# Fitting a nanobody to the helices of a UPF0122 protein

How does a binder grip a surface where greasy side chains sit next to acidic ones? Burying the former is favorable, but stripping water from the latter is costly unless a polar partner takes its place. That is the problem on this largely helical face of UPF0122 protein KQ51_00102, from an unclassified Candidatus Izimaplasma.

Target sequence: MNILEKSIELISLYDLYQELLTDKQKSYFESYYYDDYSLQEISDNNNVSRNAVHDLLKRTAKKLNDLESALHLKEENKKRQIIISKIRDINDNEDITNLINELEKVE

Starting nanobody: EVQLVESGGGLVQAGESLRLSCAASGSISSFSLIGWYRQPPGKQREGVAAILRNGRTLYAESVKGRFAISKANAKNTVYLQMNSLRPEDTAVYYCKVLDRGVFYWGQGTQVTVSS

Predicted starting complex, target first:
Amino acid sequence: MNILEKSIELISLYDLYQELLTDKQKSYFESYYYDDYSLQEISDNNNVSRNAVHDLLKRTAKKLNDLESALHLKEENKKRQIIISKIRDINDNEDITNLINELEKVE
Amino acid sequence: EVQLVESGGGLVQAGESLRLSCAASGSISSFSLIGWYRQPPGKQREGVAAILRNGRTLYAESVKGRFAISKANAKNTVYLQMNSLRPEDTAVYYCKVLDRGVFYWGQGTQVTVSS
Repeated sequence: MNILEKSIELISLYDLYQELLTDKQKSYFESYYYDDYSLQEISDNNNVSRNAVHDLLKRTAKKLNDLESALHLKEENKKRQIIISKIRDINDNEDITNLINELEKVE
Repeated sequence: EVQLVESGGGLVQAGESLRLSCAASGSISSFSLIGWYRQPPGKQREGVAAILRNGRTLYAESVKGRFAISKANAKNTVYLQMNSLRPEDTAVYYCKVLDRGVFYWGQGTQVTVSS
């Protein structure tokens, strides 16, 4: 998995779990991955060492992965979409279509 | 329920350019990420480029400087401009979006680069 794919994977987990992170974890993550700040720029903006920034980003990535390992929201969303797609492929009933649409809105 | 349709693939000579398009059924301004992946013959699918909601672009090292991703929100379309194509760029190219924690894929468009 290349660096682009690793970034996309972390962003997908962040999309799901960001409200379970601290404000500092969110701020550093967004600065690095969304705003393209270097570790040095984040370090300067926050008056911390470059190593402290690197360590917080590393712990944030680990926490995102640990959350998915415990909660499985990404994996279960994937499984649910596969099943929904199969149901849609064989379905020709409007009442069932409406129920499928309602199911997709449930979180 | 996001539908994605890729187009613009074809057969070209090495050194030539192609522009791929990905038309989406929903508003692309709401997606967290829109990306291009490719699957070379006999290999696993790999990431090529992505554009984030805030406009930041990301590229695989193998395509940096040659490929450019962009989006036209008014047309609900994402583009991949592929310049200086090489035989190793031969692959099926897929559009992918991230919407509220769920990835959606297109069906793919074939790009073949002959030497």

All structures and effects here come from computer prediction, with nothing measured. Numbering runs sequentially along each chain, without an antibody scheme. Mutations are always in the binder, and each mutant is built on the running best, initially the starting nanobody.

## The target's Ile8–Asp15 helix and Tyr32–Asp36 stretch

With Asn54Ile/Arg56Trp/Leu98Arg, predicted binding moves sharply downward. In the starting design, CDR2's Asn54 and Arg56 hydrogen-bond to the target backbone from Tyr32 to Tyr34, and Arg56 forms a salt bridge with target Asp36. CDR3's Leu98 rests on target Ile11, Ser12 and Asp15. The mutant has no reliable pose, but swapping polar partners for bulky hydrophobes while charging a packing position plausibly hurts.

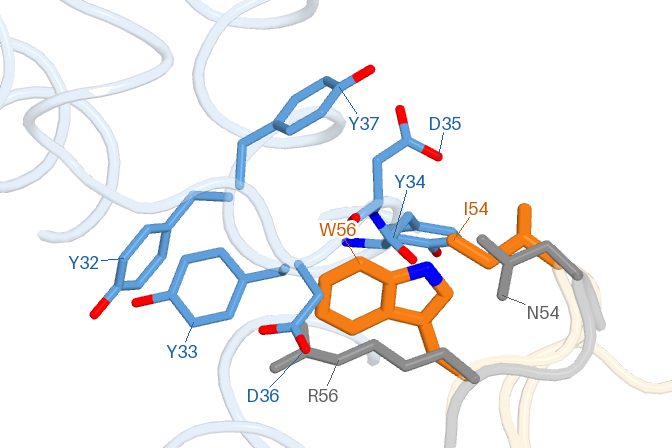
Arg56Trp and Asn54Ile, laid onto the earlier pose near target Tyr32 to Tyr37, with old side chains gray, new ones orange and target residues blue. Dashes in these pictures mark polar contacts in a single prediction; some don't hold up in repeat predictions, and the text doesn't count them.

After Leu33Phe/Leu58Phe/Leu98His, modelled binding deteriorates severely. CDR1's Leu33 originally touches target Ile8 and Ile11, and CDR2's Leu58 touches target Leu4. Rigid rings may fit poorly where these leucines sat, though the new complex is too uncertain to tell.

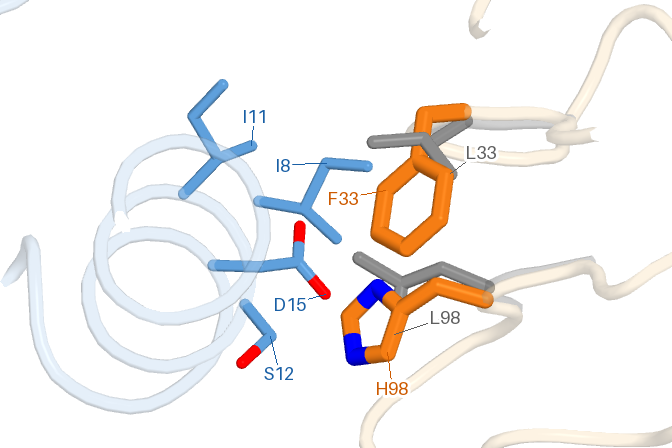
Leu98His and Leu33Phe beside target Ile8, Ile11, Ser12 and Asp15.

Ser32Lys/Leu33Phe badly undermines the predicted interaction. CDR1's Ser32 had a hydrogen bond to target Asp15. Lysine might seem a natural partner for that acid, but it is much longer than serine and arrives with a bulkier neighbor. No trustworthy pose emerges to separate their effects.

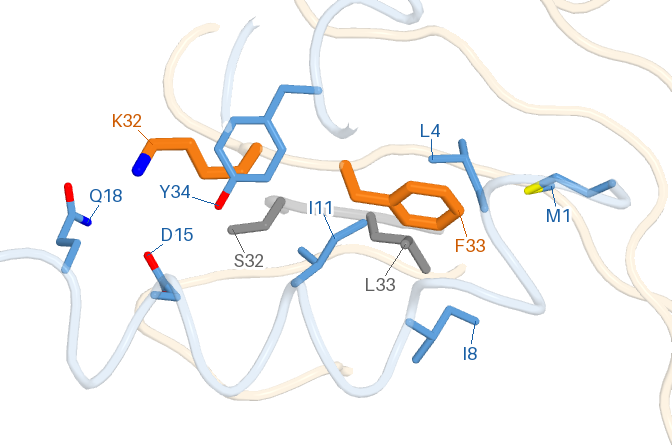
Ser32Lys and Leu33Phe near target Ile8, Ile11, Asp15 and Tyr34.

Leu33Val/Leu58Phe sends computed binding far below the running best, and the model cannot place the binder with confidence. Valine may fall short of the target isoleucines that Leu33 reaches, or phenylalanine may crowd target Leu4.

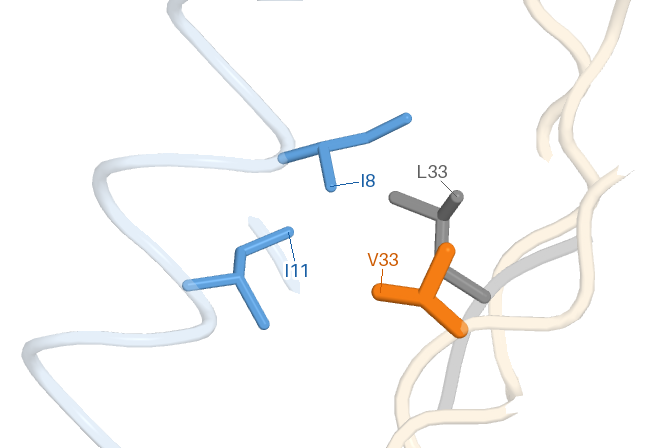
Leu33Val beside target Ile8 and Ile11.

Predicted binding also deteriorates greatly after Ser32Ala/Leu33Tyr/Arg56Thr. The docking is uncertain, but alanine cannot hydrogen-bond to target Asp15, threonine cannot form a salt bridge with target Asp36, and tyrosine brings a large ring to the isoleucine patch.

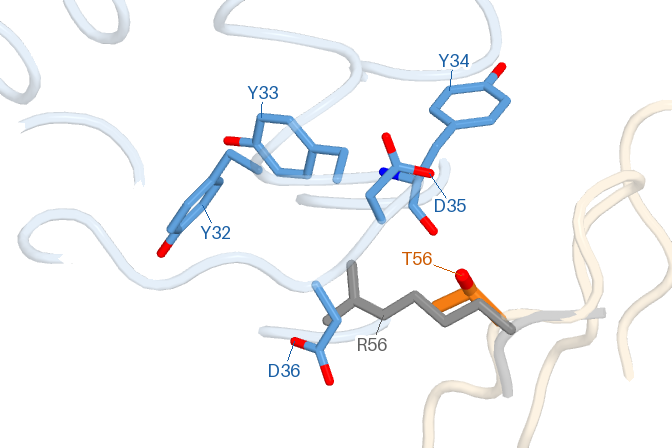
Arg56Thr, laid onto the earlier pose near target Tyr32 to Asp36.

Arg56Lys/Tyr59Phe/Arg100Thr undermines the modelled interaction, again leaving no dependable pose. Binder Tyr59 only grazes target Leu4, as binder Arg100 does target Asp15 and Leu16. Suspicion therefore falls on position 56, where lysine keeps the charge but lacks arginine's broad hydrogen-bonding head. The starting design remains the running best.

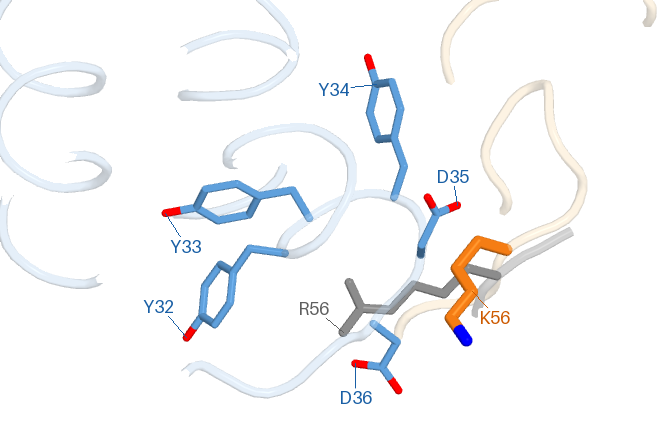
Arg56Lys near target Tyr32 to Asp36.

## The target's C-terminal region

With Val102Arg, predicted binding moves neither up nor down, so the mutation is not kept. CDR3's Val102 packs against target Asn77 and Gln81. Arginine instead reaches the backbone of target Glu104 and Val106, while binder Phe103 gains a backbone hydrogen bond to target Gln81. Repulsion from nearby target Arg80 may offset these gains.

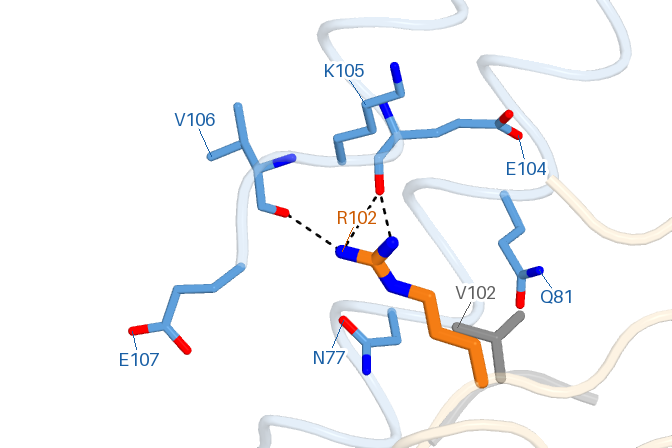
Val102Arg with target Asn77, Gln81 and Glu104 to Glu107.

## The target's N-terminal helix

Modelled binding improves after Leu58Met, which becomes the running best. Both side chains contact target Leu4, so the contacts alone do not explain the gain. Flexible, unbranched methionine may simply settle more comfortably there.

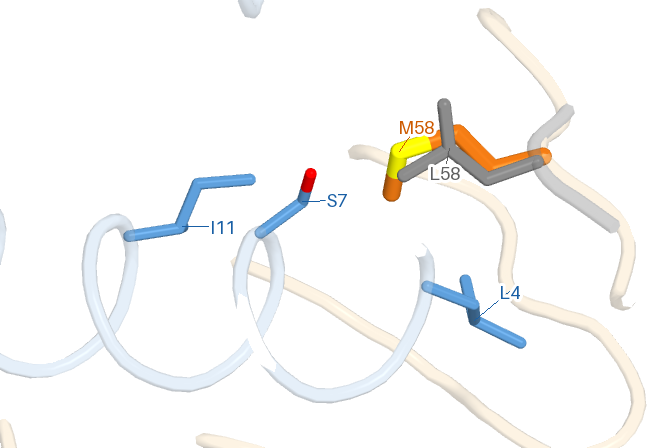
Leu58Met near target Leu4, Ser7 and Ile11.

Ser32Thr/Leu98Tyr reinforces the predicted interaction, and both mutations carry forward. Threonine keeps the hydrogen bond to target Asp15 and adds packing against it. Tyrosine gives up target Ile11 but hydrogen-bonds to the backbone of target Ser12, while binder Met58 picks up Ile11. Binder Gly101 loses its bond to target Asp15, and binder Asn54 its packing on target Tyr34. Either mutation could be responsible for the gain.

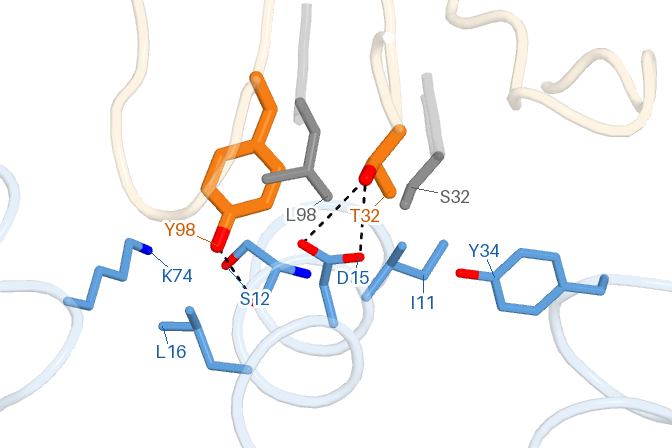
Leu98Tyr and Ser32Thr near target Ile11, Ser12, Asp15 and Tyr34.

## Contacts along CDR2 and CDR3

Relative to this running best, Arg56Lys/Phe103Lys/Tyr104Ile moves computed binding steeply downward. Lys56 retains the salt bridge to target Asp36 but loses the backbone bond to target Tyr32. Lys103 pairs with target Glu9, abandoning phenylalanine's packing on target Ile8, Ser12 and Lys74. Ile104 loses tyrosine's hold on target Gln81. An exposed salt bridge is probably poor compensation for all that.

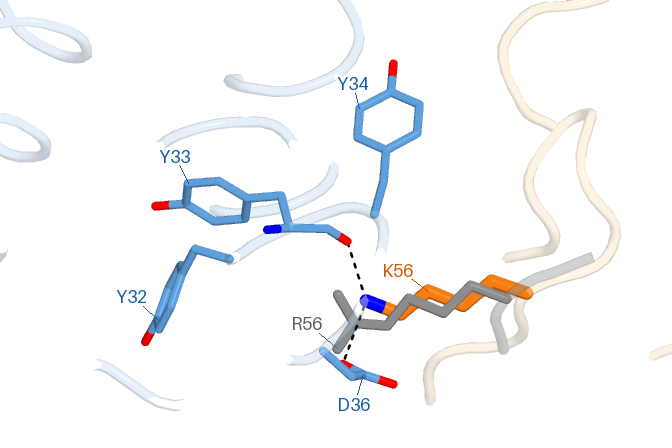
Arg56Lys with target Tyr32, Tyr33, Tyr34 and Asp36.

Predicted binding deteriorates after Asn54Ser/Val102Arg. Serine preserves the hydrogen bond to the backbone of target Tyr34, and arginine forms a salt bridge with target Glu107, though still near target Arg80. However, binder Phe103 comes off target Ile8 and Ser12, and binder Tyr104 loses its bond to target Gln81. That CDR3 rearrangement may outweigh the new charge pair.

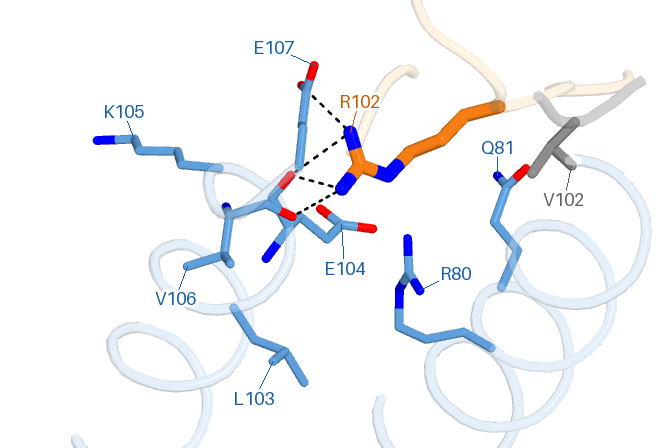
Val102Arg near target Arg80, Gln81, Glu104 and Glu107.

Leu52Val undermines the modelled interaction. CDR2's Leu52 spans target Ile11 and Tyr34, whereas the shorter valine reaches only Tyr34. Binder Leu33 and Asn54 gain packing on those respective residues, but apparently cannot make up for the missing bridge.

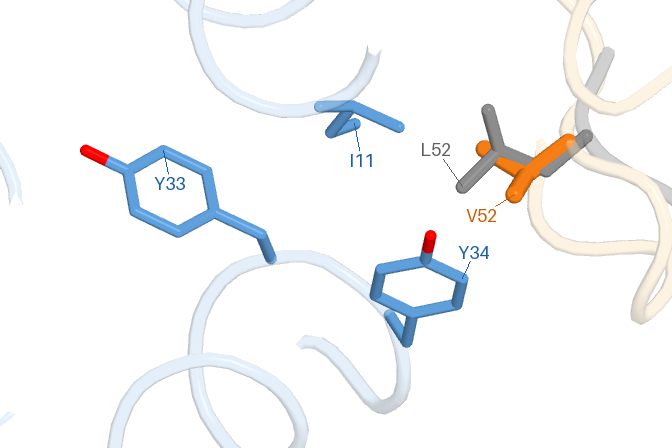
Leu52Val near target Ile11, Tyr33 and Tyr34.

## Around target Asp15 and Gln81

Thr32Met leaves predicted binding about level and is not adopted. Methionine trades the hydrogen bond to target Asp15 for broader packing across target Ile11, Asp15 and Tyr34. Binder Tyr98 now hydrogen-bonds to the acid, which may be why the exchange is tolerated.

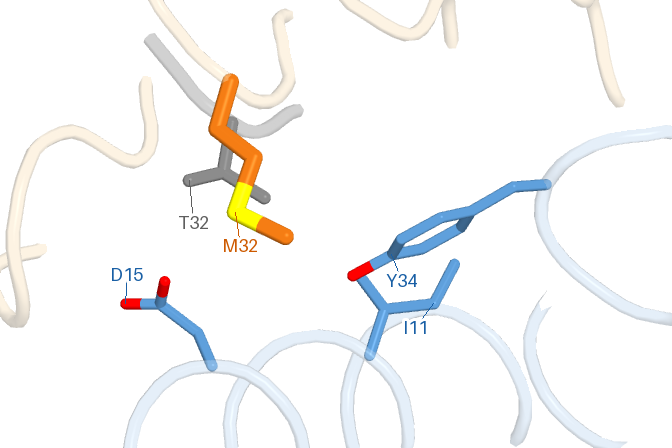
Thr32Met with target Ile11, Asp15 and Tyr34.

Computed binding deteriorates drastically after Met58Gly/Phe103Tyr/Tyr104His. Glycine removes the side chain covering target Leu4 and Ile11, tyrosine adds a hydroxyl near target Ile8, and histidine shortens the ring that meets target Gln81. Without a credible pose, the blame cannot be divided.

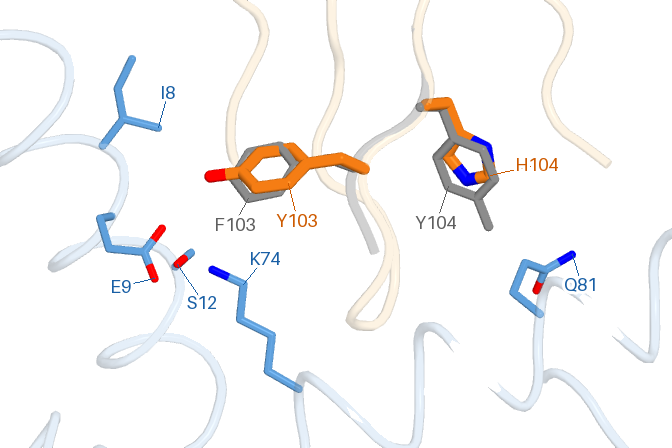
Phe103Tyr and Tyr104His, laid onto the earlier pose near target Ile8, Ser12, Lys74 and Gln81.

Asn54Ser/Tyr98Leu/Val102Arg reinforces the predicted interaction and becomes the running best. Ser54 both bonds to and packs against target Tyr34. Leu98 returns to target Ile11, and the backbones of binder Arg100 and Gly101 hydrogen-bond to target Asp15. Arg102 pairs with target Glu107 while keeping valine's packing on target Asn77 and Gln81, and binder Phe103 stays on target Ile8 and Ser12.

Only Tyr98Leu separates this mutant from the unfavorable Asn54Ser/Val102Arg, so leucine is preferred in this setting. Its smaller size may let CDR3 reach the target's tail without leaving the N-terminal helix.

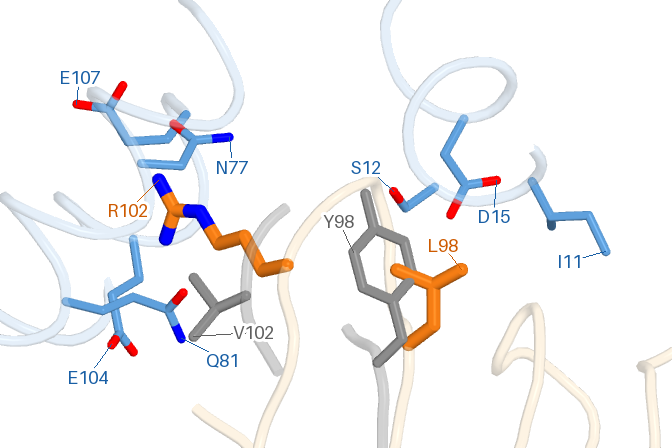
Val102Arg and Tyr98Leu with target Ile11, Ser12, Asp15, Asn77, Gln81 and Glu107.

With Gly101Ala/Phe103Tyr, modelled binding moves downward. Alanine touches target Leu16 and Lys74 but loses glycine's backbone bond to target Asp15. Tyrosine leaves target Ile8 and Ser12 for Lys74, and binder Tyr37 and Leu98 lose target Ile8 and Ile11, respectively. Although binder Arg100 gains a salt bridge to target Glu107, the hydrophobic center seems to loosen.

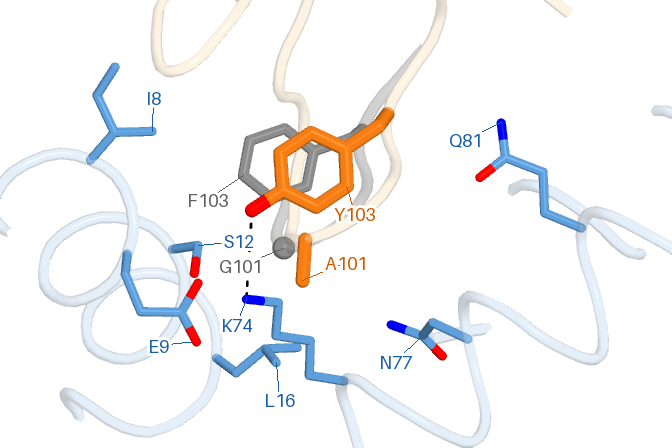
Phe103Tyr and Gly101Ala near target Ile8, Ser12, Leu16 and Lys74.

## What this target wants

The best design overall carries Ser32Thr/Asn54Ser/Leu58Met/Val102Arg, with position 98 back at leucine. Its modelled interface is confident, and it is predicted to bind far better than the start.

Final nanobody: EVQLVESGGGLVQAGESLRLSCAASGSISSFTLIGWYRQPPGKQREGVAAILRSGRTMYAESVKGRFAISKANAKNTVYLQMNSLRPEDTAVYYCKVLDRGRFYWGQGTQVTVSS

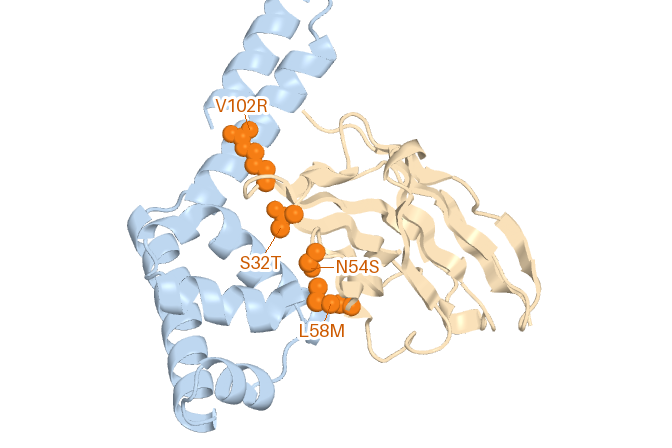
The final complex, with the target pale blue, the binder pale orange and side chains that differ from the start as orange spheres.

The predictions favor close hydrophobic coverage of target Leu4, Ile8, Ile11 and Tyr34, supplied by binder Leu33, Tyr37, Leu52, Met58, Leu98 and Phe103. Single mutations support leucine over valine at 52 and methionine over leucine at 58. Most other preferences rest on combined changes.

Around that center, they favor well-placed polar partners. Binder Thr32 and the backbone at 100 and 101 serve target Asp15, although methionine at 32 is tolerated alongside Tyr98. Small, polar Ser54 meets the backbone of target Tyr34, while Arg56 binds both the neighboring backbone and target Asp36. Arg102 can reach target Glu107, but features in a predicted gain only together with Ser54 and Leu98. In the framework, binder Glu1 pairs with target Arg88, and the Gly47 backbone bonds to target Asn2 and Glu5.

The predictions argue against shortening Leu52 and, more tentatively, against replacing Leu33, Arg56, Gly101 or Phe103. Above all, they disfavor gaining a salt bridge at the edge while giving up packing on target Ile8 and Ile11.